# Nanobody design against a bacterial MbtH-like protein

Target, an MbtH-like domain-containing protein: MSWDHPDTHFHVVRNEEGQYSIWPDYKTVPAGWESTGFQGGRDECLAHIDTVWTDMRPLSLQRALAGA

Starting nanobody, numbered sequentially along the chain: QVQLQESGGGLVQAGGSLRLSCAASGGTSSVIRMAWFRQAPGKAREFAAGIKTISGTTDYEDSVKGRFTISRDNAKNTMYLQMNSLKPEDTAVYYCAAYDAEPPELSPSFEESWYWGKGTQVTVSS

All structures and binding outcomes below were computed from models of the complex, not measured.

## CDR3 and CDR2 at the target's strand and loops

Step 1 was Y99L. The binder's Tyr99, in CDR3, lay against target Gln19, Tyr20 and Trp53 and hydrogen-bonded to Ser21 and the Tyr20 backbone. Predicted recognition of the target was poorer than for the starting design, which remained the running best. Leucine kept only the Trp53 contact, suggesting that the site needed tyrosine's reach and hydrogen bonding.

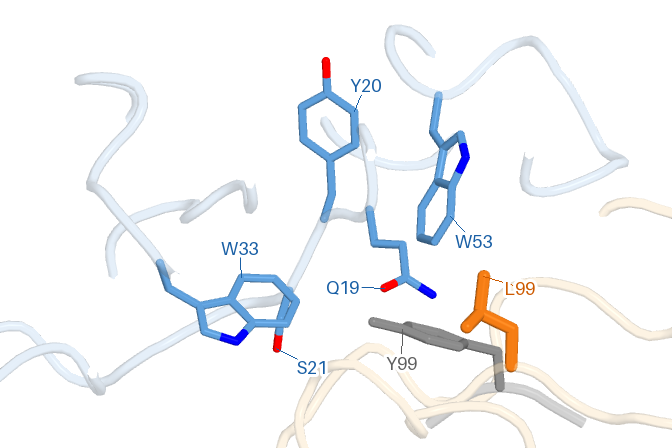
Y99L beside target Gln19, Tyr20, Ser21 and Trp53, with the old side chain gray, the new one orange and target residues blue. Here and below, any dashes link polar atoms that lie close in one sampled model; only those that persist from model to model count as bonds in the text.

Step 2 paired A35V/F110M. Binder Ala35 grazed target Met56, while Phe110 rested on Gln19 and Pro58 and made a backbone hydrogen bond to Gln19. Predicted binding was about unchanged, and neither replacement was kept. Val35 had no stable partner. Met110 lost the hydrogen bond but touched target Glu17, Gln19 and Ser60, perhaps an even trade.

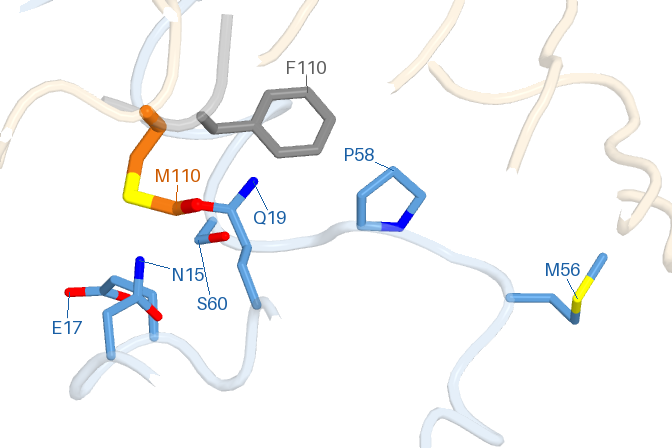
F110M with target Glu17, Gln19, Pro58 and Ser60.

Step 3 was D59L, replacing a CDR2 aspartate that sat near the like charge of target Asp55. Taken on its own, it appeared binding-neutral in the model and was not carried forward. Leucine removed the charge and met target Met56, so the apparent repulsion had probably cost little.

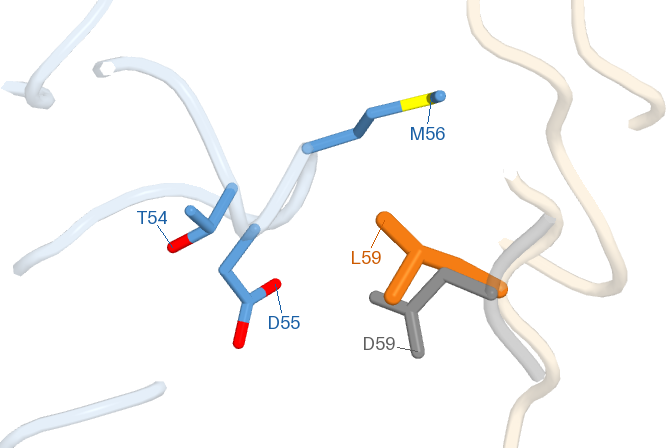
D59L with target Thr54, Asp55 and Met56.

Step 4 combined Y99G/S107A. Binder Tyr99 spanned target Gln19 to Ser21 and Trp53, and the Ser107 backbone hydrogen-bonded to target Trp33. Predicted binding deteriorated sharply, and the pair was dropped. Ala107 preserved the backbone bond, whereas Gly99 held no lasting contact. Losing the tyrosine was the likelier cause, in line with step 1.

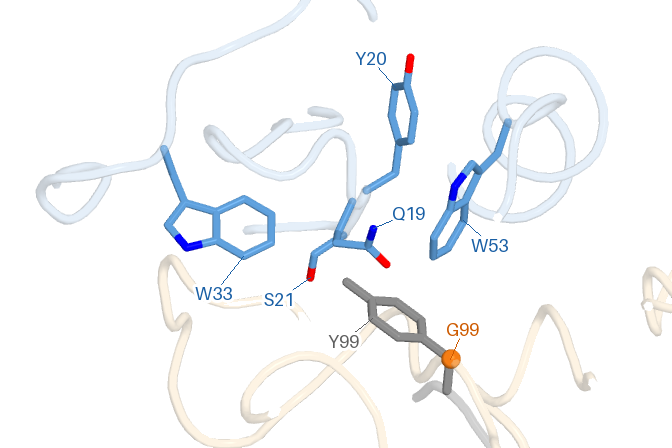
Y99G with target Gln19, Tyr20, Ser21 and Trp53.

Step 5 was A101H, at a CDR3 alanine joined backbone to backbone with Ile22 of the target's strand. The predicted bond with the target was far weaker than in the running best, and alanine stayed. The variant could not be placed reliably, so its contacts were unknown. A bulky ring may not have fitted where the backbones came so close.

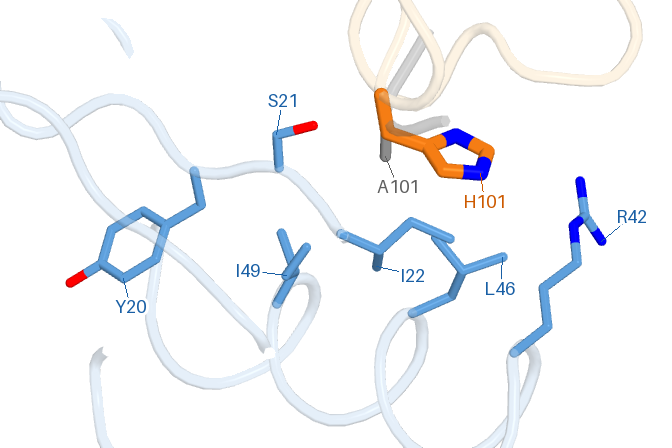
A101H with target Ser21, Ile22, Leu46 and Ile49.

Step 6 evaluated A101P/L106I. Binder Ala101 made that backbone link to target Ile22, and Leu106 nestled among Val13, Trp23, Pro30 and Trp33. The result was a looser predicted binder, and it was set aside. Pro101 kept the link and added contacts with target Ser21 and Leu46. Ile106, however, left its hydrophobic patch, and binder Ser107 lost its bond to Trp33. Branching near the backbone may have suited position 106 poorly, though the two effects were not separated.

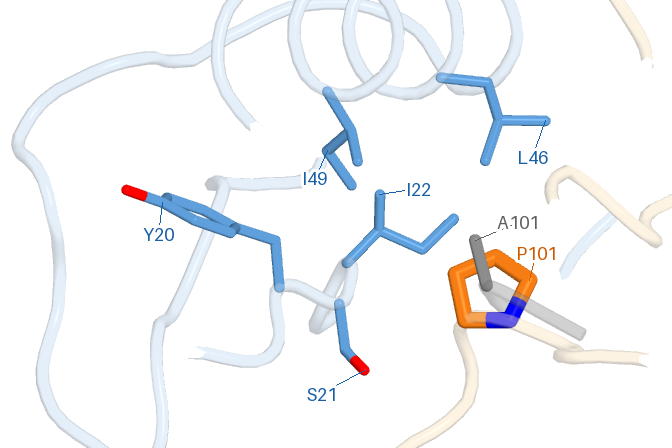
A101P with target Ser21, Ile22 and Leu46.

## CDR1, CDR2 and CDR3 around target Asp50, Trp53 and Met56

Step 7 introduced I51D/K52R/Y99F/S109P. Binder Ile51 and Ser109 only brushed target Met56 and Gln19, respectively. Lys52 lay on target Asp50 and bonded to its backbone, and Tyr99 bonded to Tyr20 and Ser21. Predicted recognition was poorer, leaving the running best unchanged. Arg52 shifted to target Thr54, and Phe99 touched Gln19 and Trp53 without hydrogen bonding. Asp51 stayed marginal and Pro109 had no partner. The lost polar anchors at 52 and 99 could both have contributed.

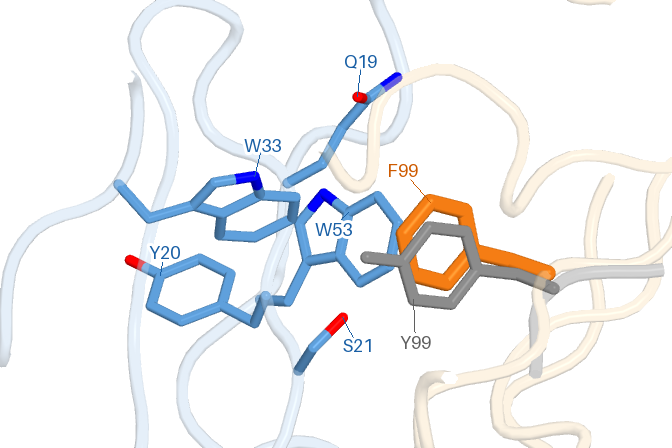
Y99F with target Gln19, Tyr20, Ser21 and Trp53.

Step 8 was S29P/G50S/I51V/E102R. Binder Ser29 hydrogen-bonded to target Arg42, Gly50 and Ile51 skimmed Met56, and Glu102 touched Ile22 and formed a salt bridge with Arg42. Predicted binding decreased, and the set was discarded. Arg102 found a salt bridge to target Asp4 but put a positive charge beside Arg42, to which Pro29 no longer bonded. Ser50 and Val51 offered little contact. The charge reversal was a plausible cause, but was not tested alone.

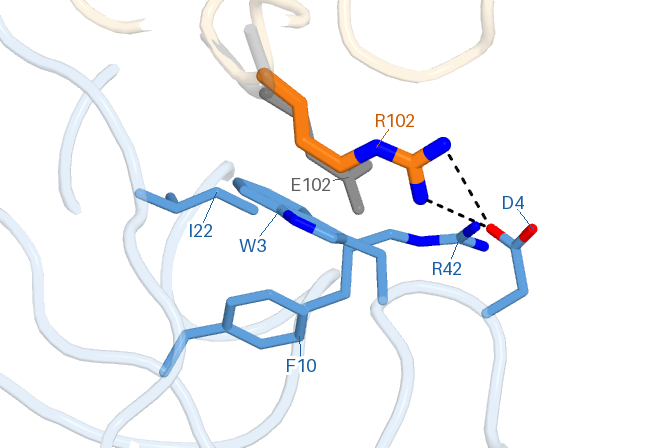
E102R with target Trp3, Asp4, Ile22 and Arg42.

Step 9 was K52H, at the CDR2 lysine that rested on target Asp50 and bonded to its backbone. By itself it appeared neutral for predicted binding, and lysine was retained. Histidine reproduced both interactions, suggesting that a well-placed hydrogen-bond donor mattered more than a full positive charge.

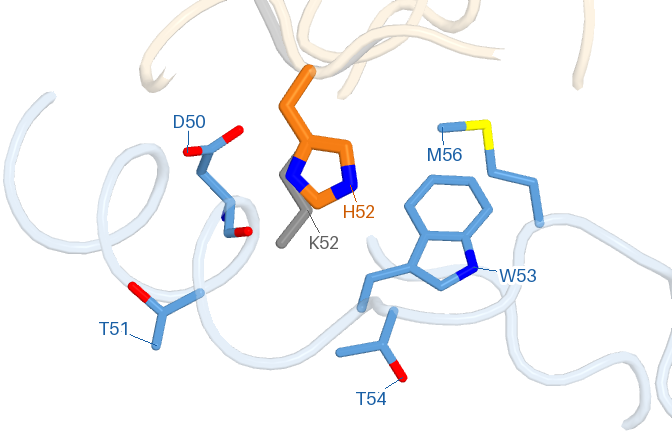
K52H with target Asp50, Trp53 and Met56.

Step 10 joined I32V/G50I. Binder Ile32, in CDR1, leaned on target Ile49 and Trp53, while Gly50, in CDR2, hardly reached Met56. Predicted binding improved, and this variant became the running best. Val32 made lighter contact, but Ile50 settled against target Met56 and Pro58. Binder Arg33 gave up its salt bridge to Asp50 and its bond to the Ile49 backbone, gaining one to the Asp55 backbone. Covering nonpolar surface where glycine had no side chain was the likeliest benefit, although neither replacement was isolated.

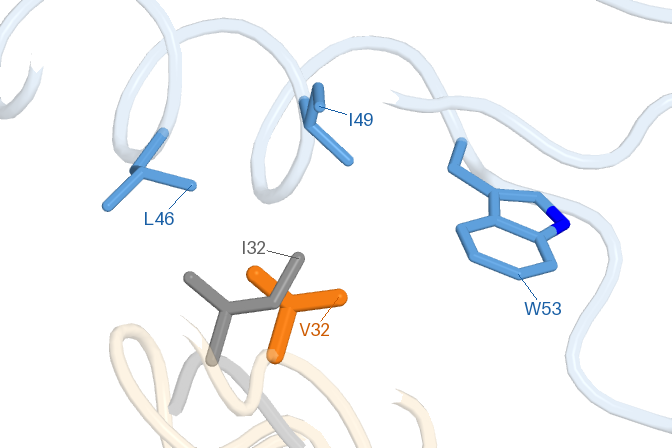
I32V with target Leu46, Ile49 and Trp53.

Step 11 was R33I/Y99H/P103R/L106D. Binder Arg33 bonded to the backbone of target Trp53 and Asp55 and touched Trp53 and Met56. Tyr99 held its site at Gln19 to Ser21, Pro103 grazed Ser21 to Trp23, and Leu106 lay among Trp23, Pro30 and Trp33. The modelled association was weaker, and the set was dropped. Ile33 kept only contact with Trp53, and His99 retained Trp53 and the Tyr20 bond but lost Gln19 and Ser21. Arg103 reached Trp33, while Asp106 largely withdrew. Lost hydrogen bonds and a charge at a hydrophobic patch probably added up.

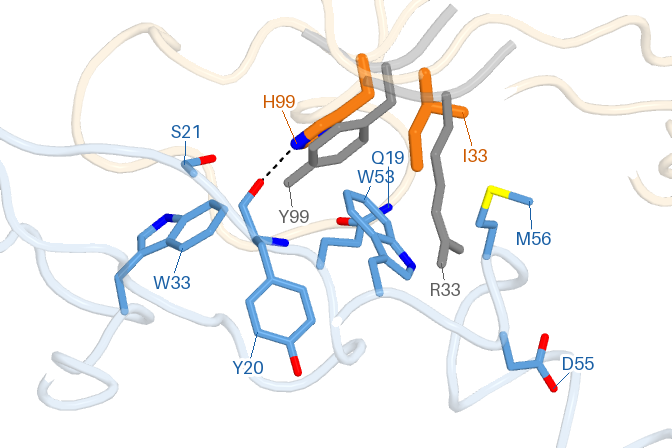
Y99H and R33I with target Tyr20, Ser21, Trp53, Asp55 and Met56.

## CDR3 near target Glu17 and Ser21

Step 12 evaluated F110I. In the running best, binder Phe110 contacted target Glu17, Gln19, Ser60, Leu61 and Ala64. The variant was a tighter predicted binder and became the running best. Isoleucine kept all these partners except Leu61 and restored the backbone hydrogen bond to Gln19 seen in the starting design. A compact hydrophobic side chain may have let the loop seat better.

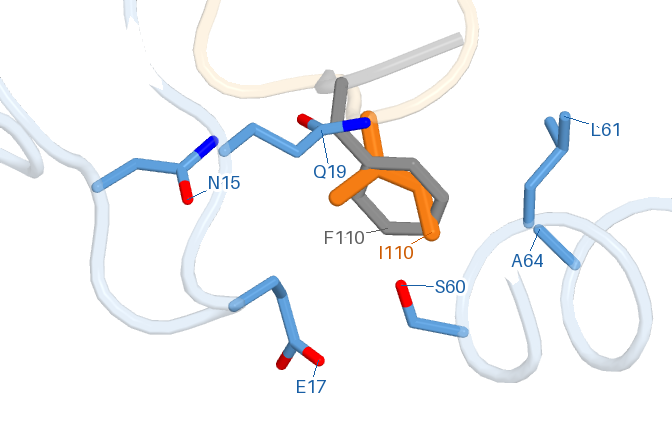
F110I with target Glu17, Gln19, Ser60, Leu61 and Ala64.

Step 13 paired T57S/P103R. Binder Thr57 touched target Met56, and Pro103 now rested on Ser21. Predicted recognition was poorer, so neither was adopted. Ser57, lacking threonine's methyl group, nearly lost Met56, and Arg103 only skimmed Trp23. Binder Leu106 and Ile110 also slipped from target Val13 and Ala64, respectively. Several small packing losses may have accumulated.

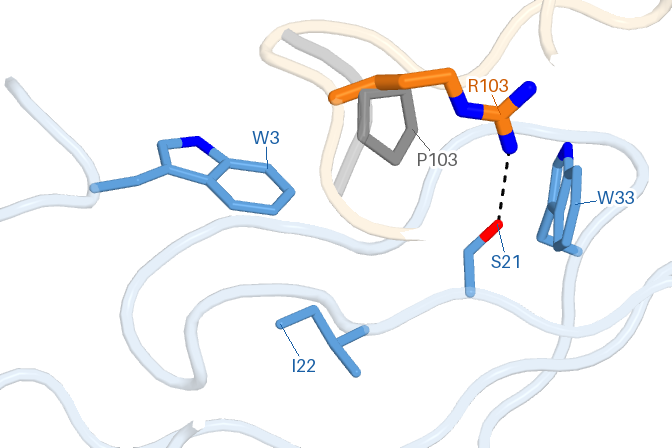
P103R with target Trp3, Ser21, Ile22 and Trp33.

Step 14 was I110D. Binder Ile110 lay against target Glu17, Gln19, Ser60 and Ala64, with its backbone bonded to Gln19. Predicted binding fell steeply, and isoleucine stayed. Aspartate still touched Gln19 but lost the other packing and the hydrogen bond, and it placed a negative charge near Glu17. Repulsion and the loss of nonpolar surface probably acted together.

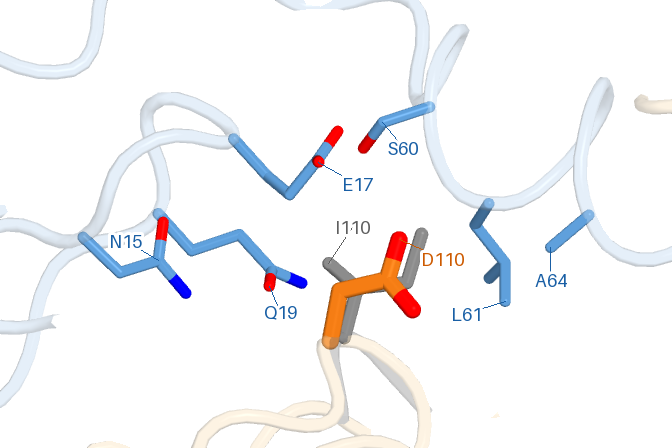
I110D with target Glu17, Gln19, Ser60 and Ala64.

## Target Asp50, Trp53 and the strand around Ser21

Step 15 was K52I. Binder Lys52 now bonded to the backbone of target Asp50 and Trp53 and lay along Asp50 and Met56. On its own, the replacement appeared to disfavor binding in the model, and it was rejected. Isoleucine kept only Met56, and nearby binder Ser55 lost its backbone bond to Asp50. Together with step 9, this pointed to the need for a donor that could reach the target's backbone.

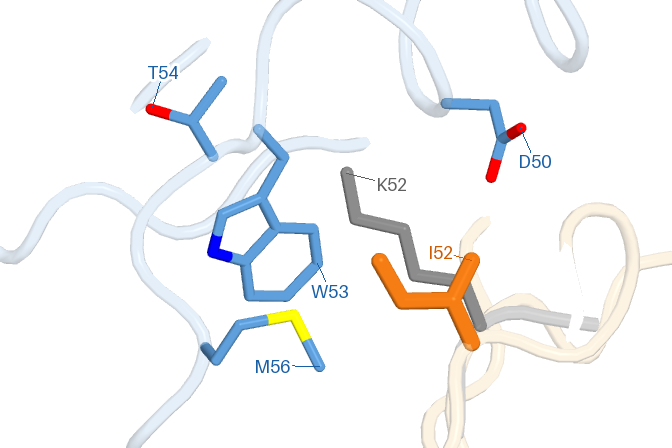
K52I with target Asp50, Trp53 and Met56.

Step 16 combined S30D/R33A/K52V/E105F. Binder Ser30 touched target Leu46, Arg33 and Lys52 bonded to the backbone between Asp50 and Asp55, and Glu105 brushed Trp23. Predicted binding deteriorated greatly, and the running best stood. No trustworthy arrangement of the complex emerged, so there were no contacts to compare. Removing the donors at 33 and 52 together was one possible explanation.

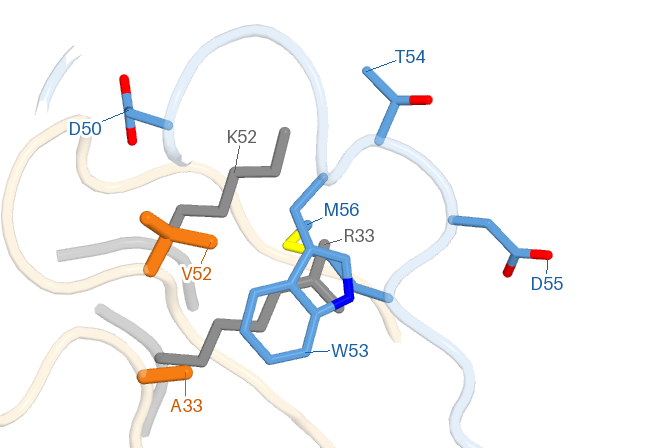
K52V and R33A with target Asp50, Trp53, Asp55 and Met56.

Step 17 was S29Q/P103R/S109T/S113G. Binder Ser29 bonded to target Arg42 and Pro103 rested on Ser21, while Ser109 and Ser113 had no consistent partner. The predicted bond with the target was stronger, making this the running best. Arg103 hydrogen-bonded to Ser21, Gln29 lost the Arg42 bond, and Thr109 and Gly113 stayed out of contact. Binder Val32 gained packing with target Leu46 and Trp53, and Glu102 with Phe10. P103R had also appeared in the unfavorable steps 11 and 13, without the Ser21 bond, so any benefit from it probably depended on the accompanying replacements.

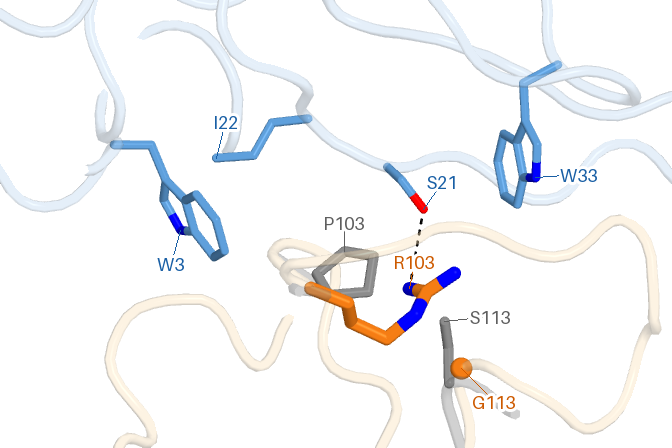
P103R and S113G with target Trp3, Ser21, Ile22 and Trp33.

Step 18 evaluated I50Y/T58F/R103L/L106M. Binder Ile50 covered target Met56 and Pro58, Thr58 grazed Met56, Arg103 bonded to Ser21, and Leu106 sat among Ser21, Trp23, Pro30 and Trp33. The variant was a far looser predicted binder and was not kept. Tyr50 bonded to the Met56 backbone and touched Arg57 but left Pro58, while Phe58 remained marginal. Leu103 lost the Ser21 bond and took over the tryptophan patch, leaving Met106 without a partner. This suggested a disruptive rearrangement of CDR3, though no single replacement could be blamed.

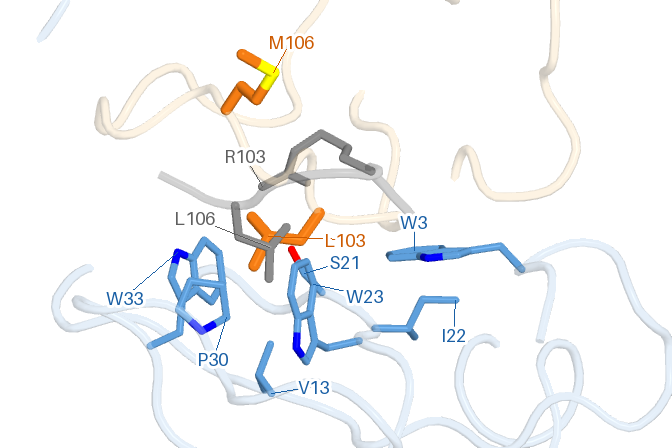
R103L and L106M with target Ser21, Trp23, Pro30 and Trp33.

## The whole interface

The best design overall came from step 17 and carried S29Q/I32V/G50I/P103R/S109T/F110I/S113G. It was predicted to bind far better than the start, with a confidently modelled interface.

Final sequence: QVQLQESGGGLVQAGGSLRLSCAASGGTQSVVRMAWFRQAPGKAREFAAIIKTISGTTDYEDSVKGRFTISRDNAKNTMYLQMNSLKPEDTAVYYCAAYDAERPELSPTIEEGWYWGKGTQVTVSS

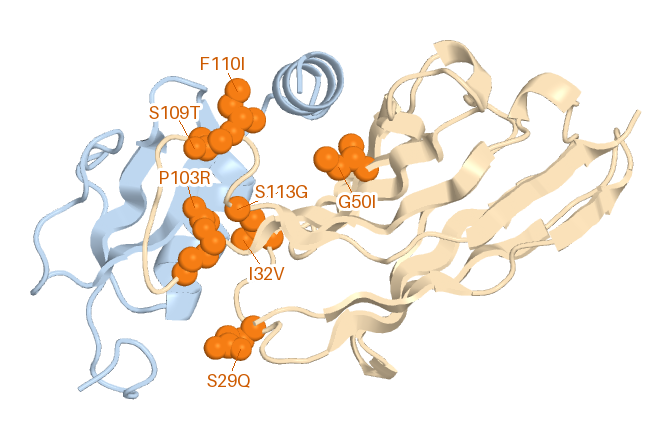
The final complex, with the target pale blue, the binder pale orange and side chains that differ from the start as orange spheres.

Along the target's strand, the predictions favored binder Tyr99, with its ring against Trp53 and hydrogen bonds to Tyr20 and Ser21, and a small residue at 101, its backbone paired with Ile22. With less certainty, they favored an acid at 102 facing Arg42 and leucine at 106 among Trp23, Pro30 and Trp33. Arginine at 103 looked useful only when it bonded to Ser21.

Around target Asp50 to Asp55, they favored hydrogen-bond donors that reached the backbone: lysine or histidine at binder position 52, and probably arginine at 33. Compact hydrophobic side chains suited position 110, between target Glu17 and Ser60, and apparently position 50, over Met56 and Pro58. Binder framework residues Phe37, Arg45, Phe47 and Trp116 extended the final interface along target Pro58 to Leu65, but were never varied.

The predictions argued against bulk at 101, an acid at 110 and a purely nonpolar side chain at 52. Every variant that replaced Tyr99 or Leu106 was also predicted to bind worse, although Leu106 was never changed alone.